The target is a chagasin domain-containing protein (proteinase inhibitor family I42) from Bacteroidota. Its site centers on a charged loop and the neighboring strands, and the binder is an antibody Fv. Nothing here comes from an assay: both the structures and the effects on binding are model predictions.

Target sequence: MKFTLISFILILSSTITFAQNTSEPPVQNISPDSTVVFRLFSTRNIYTFIKLNTRNGQMWQVQWGIDSKYRFESSLSDVSQVSSVEEKNGRFFLYPTTNVYNFILLDQVNGKTWQVQWGKEAERMVVRIY

Starting Fv: VH: EVQLQQSGAELVKAGASVKLSCPASGLTFDVNFAHWVKQRPEQGLEWIGRIFLVNGDTKFDPKFQGKATITADTSSNTAYLQLSSLTSEDTAVYYCARSVNADLVYWGQGTTLTVSS VL: DIQMTQSSSSFSVSLGDRVTITCKATEDIKFYLAWYQQKPGSAPRLLISGASILETGVPSRFSGSGSGKDYTLSITSLQTEDVATYYCQQNKTAITTFGGGTKLEIK

Folding the sequences together gives this model.
Amino acid sequence: MKFTLISFILILSSTITFAQNTSEPPVQNISPDSTVVFRLFSTRNIYTFIKLNTRNGQMWQVQWGIDSKYRFESSLSDVSQVSSVEEKNGRFFLYPTTNVYNFILLDQVNGKTWQVQWGKEAERMVVRIY
Amino acid sequence: EVQLQQSGAELVKAGASVKLSCPASGLTFDVNFAHWVKQRPEQGLEWIGRIFLVNGDTKFDPKFQGKATITADTSSNTAYLQLSSLTSEDTAVYYCARSVNADLVYWGQGTTLTVSS
Amino acid sequence: DIQMTQSSSSFSVSLGDRVTITCKATEDIKFYLAWYQQKPGSAPRLLISGASILETGVPSRFSGSGSGKDYTLSITSLQTEDVATYYCQQNKTAITTFGGGTKLEIK
């Protein structure tokens, strides 16, 4: 039924989602292998993950679902935070916050941090925290 | 709870400038966008633009380029709309709003601007 | 940028009617569509996000649907408090746009 998948997309599009407001960050199931190149992080939307390139800090939103028209990736940040010679596996990591739409990106080598806002393309942002 | 309390009505002469304010309370410290929306008497809503409160970046509808300036003061959690070279076409109610994931969730009560000749 | 058209500027309606308000975008907006209700003298109120998700406190007689460029807001069994002007808004892009509005008037 097409309308079931419309509800799936609509949960993605609203911050006043009745399923996603809690006082705790979304639970993560992250591999302990510190050498991986890519990681997926859970968001409060059960149909959306953030994919992180751990080498350089680039990120994508990954949406899944039963109907193929709702399965896609889109860019969250196409900016490498380091030069190619400075890339290394596991350099960057994401930490969820209690705000539904925000994560913290950490450079685990030099300690730099960014606020990462995911969601609708119109309001996606990656902003350095000093 | 979030509250947007807009500044009071303004009566301003054509050719002058005006700066409207929209302090907000009850917002968390996370990143936000503040928006301004124009509504002329008996007319529809026109989006003017937005500001990203974290770093001051702005976007405007092309129709308001050169007419409108949006600024913010993060210490007072206040967004501002400045309108220049006022004409009778600028007589309207101006709403501020705050978006959550691109939906205009929180609205101020509106500020009536009247431009006299 | 993306323009939004609401083809009807007003409808004359009766209490209890089913009312359908349409909104058309100049390009595919992929469900990034909100509906607002505005009563005279008041700020707009968000009713529906993502084309079909009702905001908290919005009566179930309101519903939204559509895809691509074409979207609708439906009100079943119109009530007195539903007499208002309704606006669609695309929020696919950072430069967001409203439709021209559709006013409901009791005949």

Numbering is sequential along each chain, and binder residues are labeled heavy or light. At the start, heavy CDR3 sits against target Tyr101, Lys120 and Glu123, while heavy CDR2 covers target Met125 and Val127. Each round edits the best design so far, which I call the template.

Round 1 is heavy Asp30→Gln, and my read is a predicted gain in affinity. The CDR1 aspartate touches and hydrogen-bonds to target Asn99, whereas glutamine bonds to it through its own backbone, in a shifted pose. That alone doesn't explain the gain. This variant becomes the template.

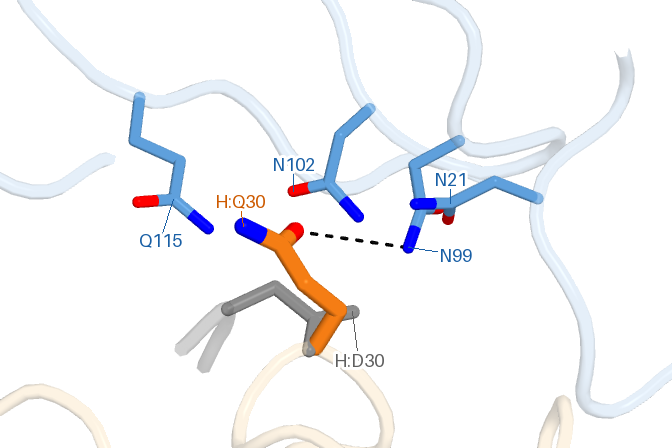
Heavy Asp30→Gln near target Asn99 and Asn102, with the old side chain gray, the new one orange and target residues blue. Throughout, dashed lines are the polar contacts of just the one model drawn; some don't hold up in repeat predictions, and the text doesn't count them.

In round 2, heavy Val100→Ile looks like a worse binder than the template in the model. This CDR3 valine rests against target Ala19 and Tyr101, while the larger isoleucine meets target Phe18 instead. Losing the tyrosine contact may be the cost.

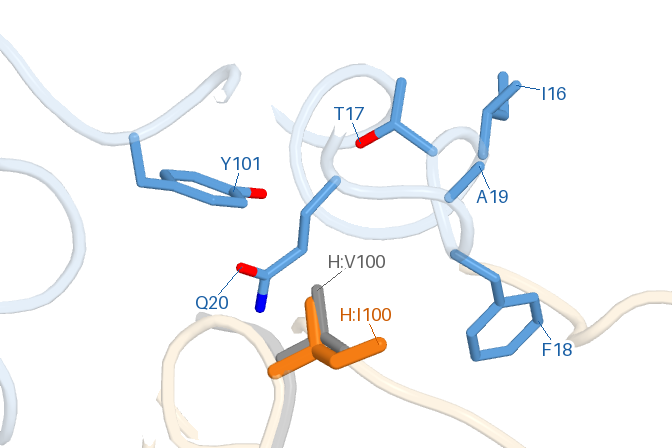
Heavy Val100→Ile with target Phe18, Ala19 and Tyr101.

Round 3 combines heavy Phe33→Leu, Arg50→Lys and Val54→Tyr, and the variant loses predicted affinity. In CDR1, leucine keeps target Glu123 but misses Met125. In CDR2, lysine preserves the bond to target Ala122's backbone, and tyrosine stays on target Val127. As the pose moves, heavy Val31 meets target Gln117, but heavy Asn32 loses its bond there and heavy Phe52 leaves target Val127. A looser fit along the strands could be responsible, though no swap can be singled out.

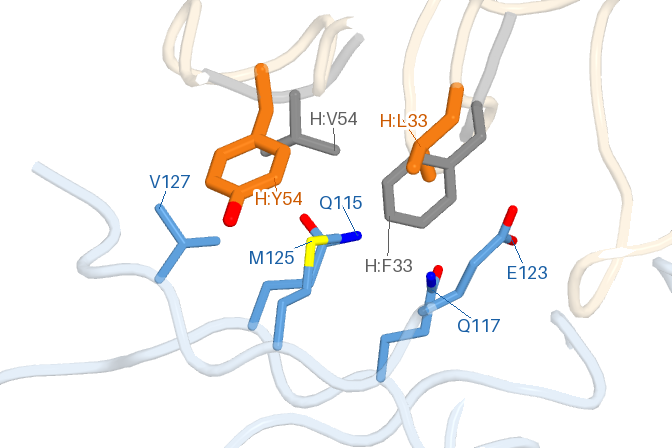
Heavy Val54→Tyr and Phe33→Leu with target Gln117, Glu123, Met125 and Val127.

Round 4 is heavy Asp103→Gly, which the calculations indicate strongly disfavors complex formation. The CDR3 aspartate forms a salt bridge with target Lys120, and the variant has no reliable docking. Glycine removes that charge pairing and may also loosen the loop.

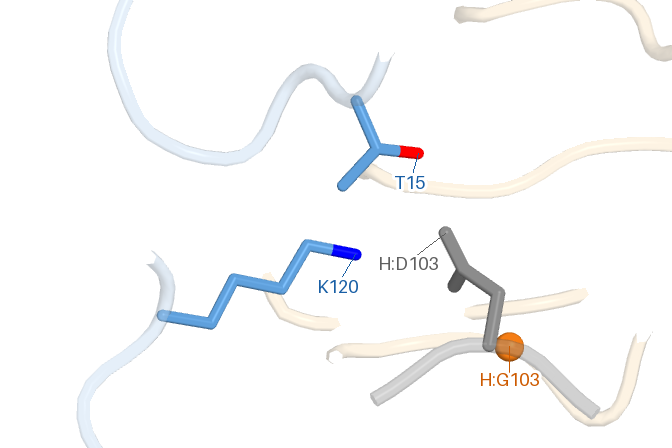
Heavy Asp103→Gly, laid onto the earlier pose, near target Lys120.

Round 5 brings heavy Phe33→Leu, heavy Ala102→Phe and light Gly50→Ala, and I read it as a large predicted loss. Heavy Ala102 nestles against target Lys120 and Glu123, its backbone bonding to the latter. Heavy Phe33 covers target Glu123 and Met125, and light Gly50 grazes target Lys120. The model cannot place this variant with confidence. I suspect the new ring crowds the target loop, but that swap isn't tested alone.

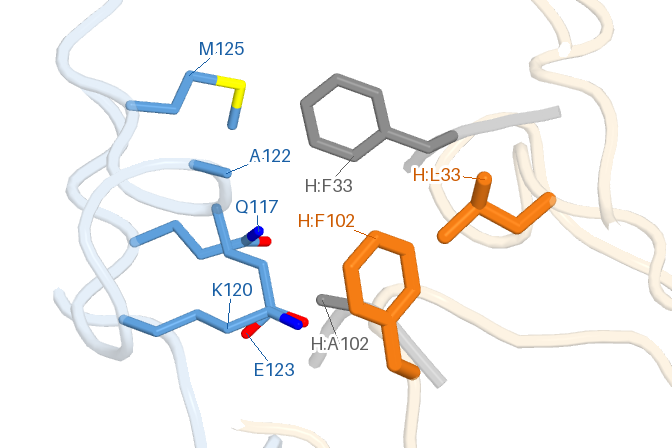
Heavy Ala102→Phe and Phe33→Leu with target Lys120, Glu123 and Met125.

In round 6, light Glu55→Gln looks like neither a better nor a worse binder in the model. Neither residue at this CDR2 position makes lasting contact with the target, which probably explains why the charge matters little. The template stays.

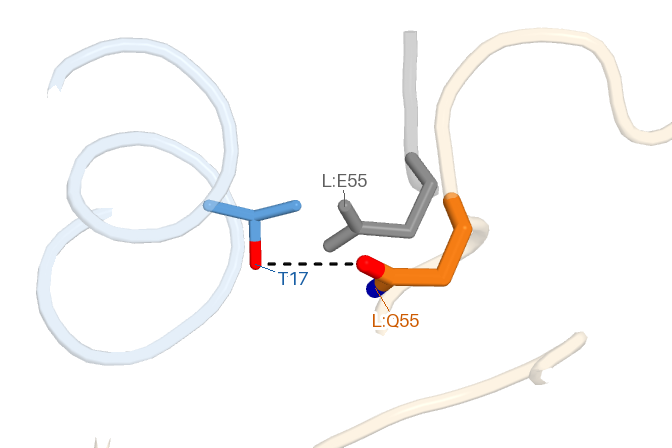
Light Glu55→Gln with target Thr17.

Round 7's variant, light Lys92→Arg, keeps its predicted affinity. The CDR3 lysine only brushes target Glu121 and Ala122. Arginine makes a salt bridge to the first and a backbone-to-backbone hydrogen bond with the second, but heavy Val54 comes off target Val127. These changes may cancel, and the swap isn't kept.

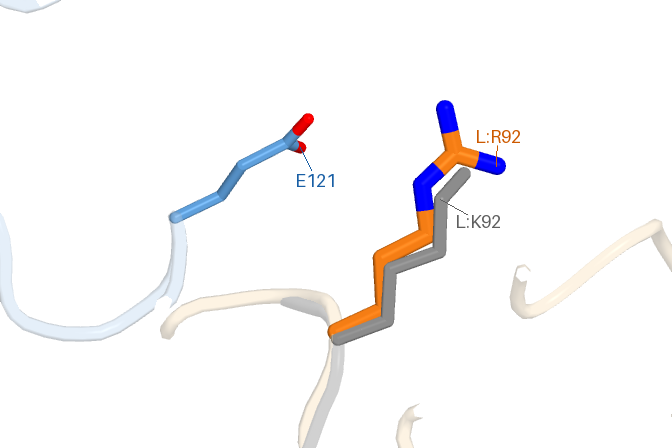
Light Lys92→Arg with target Glu121.

In round 8, heavy Ser99→Asn is calculated to disfavor the complex heavily. The CDR3 serine hydrogen-bonds to target Glu123, and with asparagine no dependable pose emerges. Asparagine can donate hydrogen bonds too, so its extra size or different geometry is the likely problem.

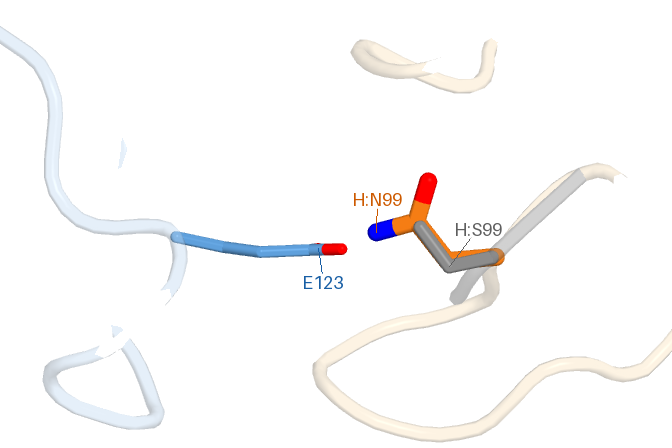
Heavy Ser99→Asn, laid onto the earlier pose, beside target Glu123.

Round 9 combines heavy Asn101→Ser, light Tyr32→Gly and light Ser49→Tyr, and my read is a steep drop in predicted affinity. Heavy Asn101 lies against target Tyr101 and Lys120, bonds to that lysine's backbone, and uses its own backbone to bond to target Glu123. Light Tyr32 also leans on target Lys120, while light Ser49, in the framework, has no stable contact. The variant's placement is uncertain, but shrinking two neighbors of the lysine plausibly undermines the fit.

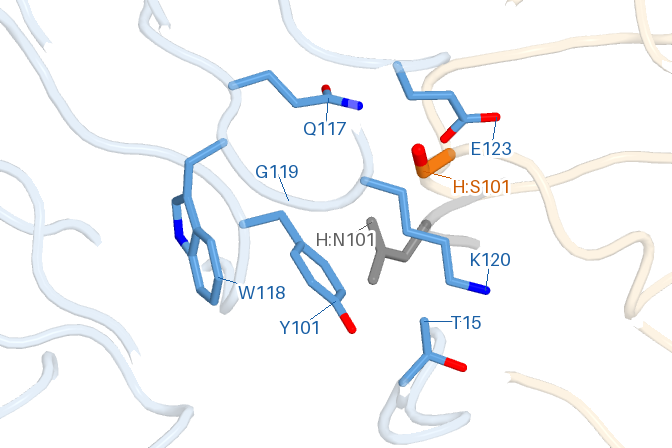
Heavy Asn101→Ser, laid onto the earlier pose, with target Tyr101, Lys120 and Glu123.

In round 10, the variant with heavy Phe52→Leu, heavy Asn101→Val and light Thr93→Asp looks like a far worse binder in the model. Heavy Phe52 spans target Met125 and Val127, and light Thr93 skims target Ala122. No convincing complex emerges after the swaps. Valine cannot replace asparagine's side-chain hydrogen bonding, which makes it my suspect, though the others may contribute.

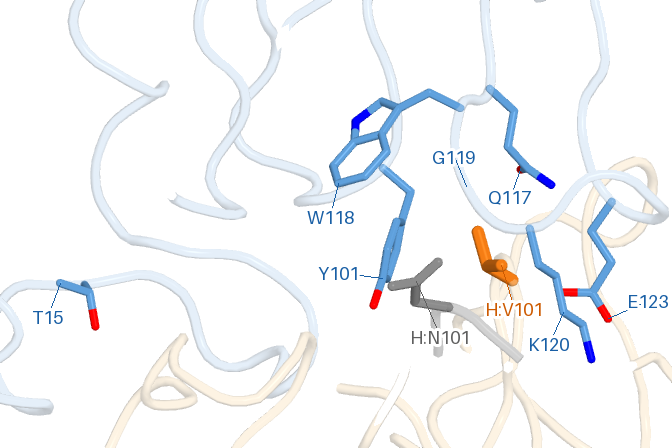
Heavy Asn101→Val with target Tyr101, Lys120 and Glu123.

Round 11 combines heavy Val100→Ile, heavy Leu104→Phe and light Tyr32→Asp, and the variant gains predicted affinity. The pose shifts, and unlike in round 2, the isoleucine holds on to target Tyr101. Heavy position 104 makes no consistent contact before or after. Light Asp32, in CDR1, touches target Lys120 as the tyrosine does; its negative charge may suit that spot, though no salt bridge appears.

Elsewhere, light Asn91 now meets target Lys120, light Lys92 gains a salt bridge to target Glu121 and a backbone bond with target Ala122, and heavy Val54 leaves target Val127. The credit belongs to the combination, and all three swaps enter the template.

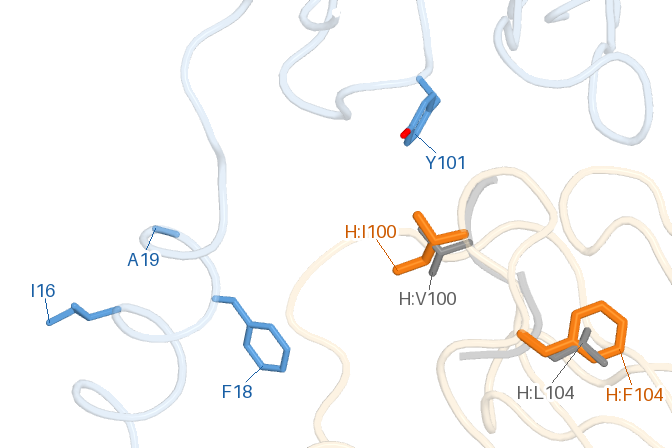
Heavy Val100→Ile and Leu104→Phe with target Phe18, Ala19 and Tyr101.

Round 12 is heavy Asn101→Ile, and the calculations indicate that it strongly disfavors binding. Isoleucine has no amide to offer target Lys120's backbone, and the model finds no trustworthy pose. This isolates the position, suggesting that losing the asparagine could also account for rounds 9 and 10.

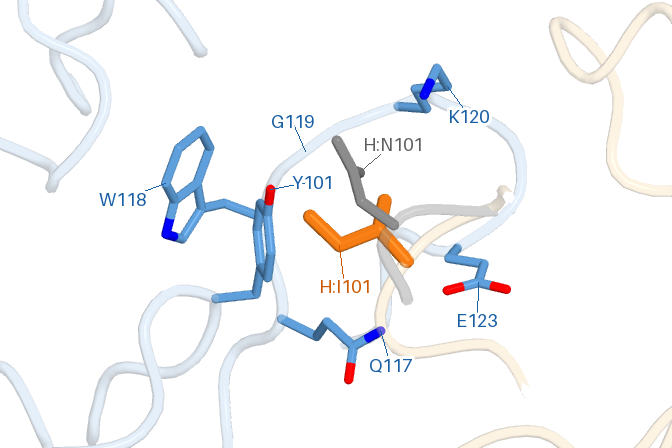
Heavy Asn101→Ile, laid onto the earlier pose, with target Tyr101, Lys120 and Glu123.

Round 13 tries heavy Gln30→Asn, heavy Phe52→Leu and light Ala94→Phe, and I read no real difference in predicted affinity. Heavy position 30 loses its bond to target Asn99, the leucine keeps target Met125 but not Val127, and light position 94 still only grazes target Ala122. In the altered pose, heavy Ile100 picks up target Gln20 while heavy Phe33 leaves target Met125. These contacts seem negotiable, and the template is unchanged.

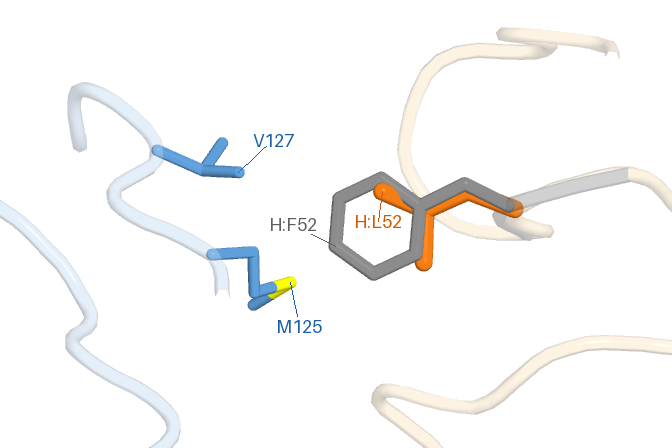
Heavy Phe52→Leu, with the old binder laid onto the new pose, near target Met125 and Val127.

In round 14, heavy Phe33→Gly looks about as good a binder as the template in the model. Glycine gives up target Met125 and scarcely reaches Glu123. The Fv resettles, losing hydrogen bonds to target Asn99, Gln117 and Ala122. New contacts may compensate: heavy Asn32 bonds to target Gln20, heavy Phe52 meets target Glu123, and heavy Val54 regains target Val127. The swap isn't carried forward.

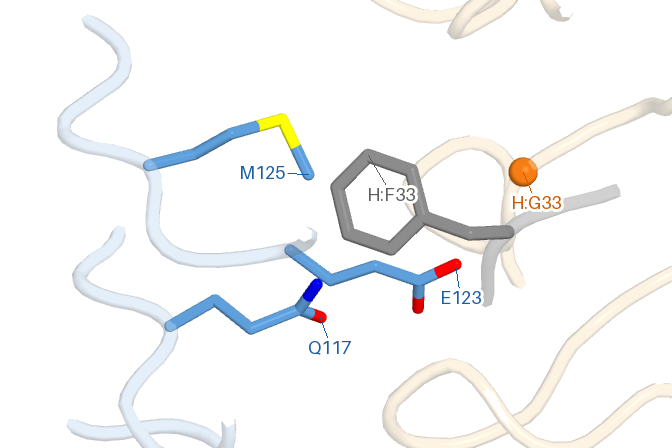
Heavy Phe33→Gly with target Gln117, Glu123 and Met125.

Round 15's variant, heavy Asn32→His, keeps its predicted affinity. Histidine preserves this CDR1 position's hydrogen bond to target Gln117, so it appears a fair substitute, although heavy Gln30 loses its bond to target Asn99. The template keeps asparagine.

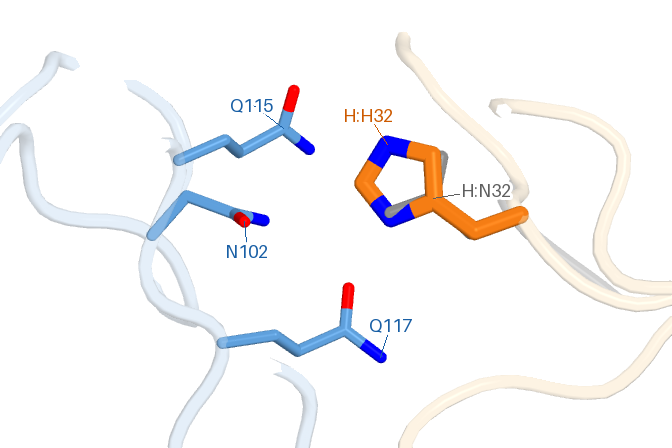
Heavy Asn32→His, with the old binder laid onto the new pose, near target Gln115 and Gln117.

The best design overall is round 11's, carrying heavy Asp30→Gln, Val100→Ile and Leu104→Phe plus light Tyr32→Asp. It is predicted to bind far better than the start, with moderate confidence in the modeled interface.

Final Fv: VH: EVQLQQSGAELVKAGASVKLSCPASGLTFQVNFAHWVKQRPEQGLEWIGRIFLVNGDTKFDPKFQGKATITADTSSNTAYLQLSSLTSEDTAVYYCARSINADFVYWGQGTTLTVSS VL: DIQMTQSSSSFSVSLGDRVTITCKATEDIKFDLAWYQQKPGSAPRLLISGASILETGVPSRFSGSGSGKDYTLSITSLQTEDVATYYCQQNKTAITTFGGGTKLEIK

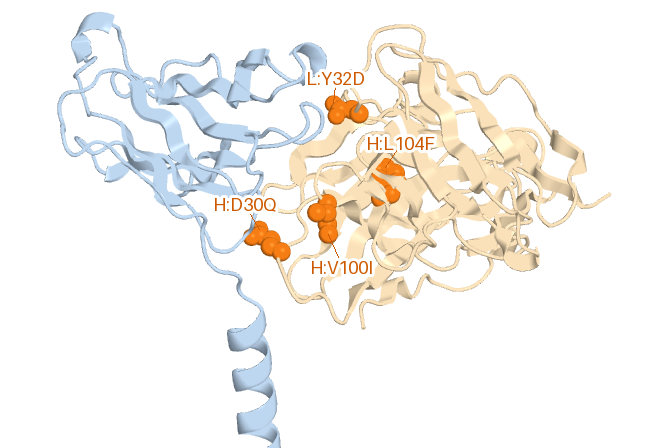
The final complex, with the target pale blue, the binder pale orange and side chains changed from the start as orange spheres.

For this target, the predictions favor a polar heavy CDR3 fitted closely around target Lys120 and Glu123. That means a small hydroxyl at heavy 99, asparagine at heavy 101, an acid at heavy 103 and probably a small residue at heavy 102. They also favor glutamine over aspartate at heavy 30, and a hydrophobic residue at heavy 100 that stays on target Tyr101. Isoleucine there is unfavorable alone but does well alongside heavy Phe104 and light Asp32.

Heavy positions 32, 33 and 52 look more forgiving, and an added salt bridge from light 92 brings no predicted gain by itself. Above all, avoid removing heavy CDR3's polar contacts or adding bulk where it meets the target loop.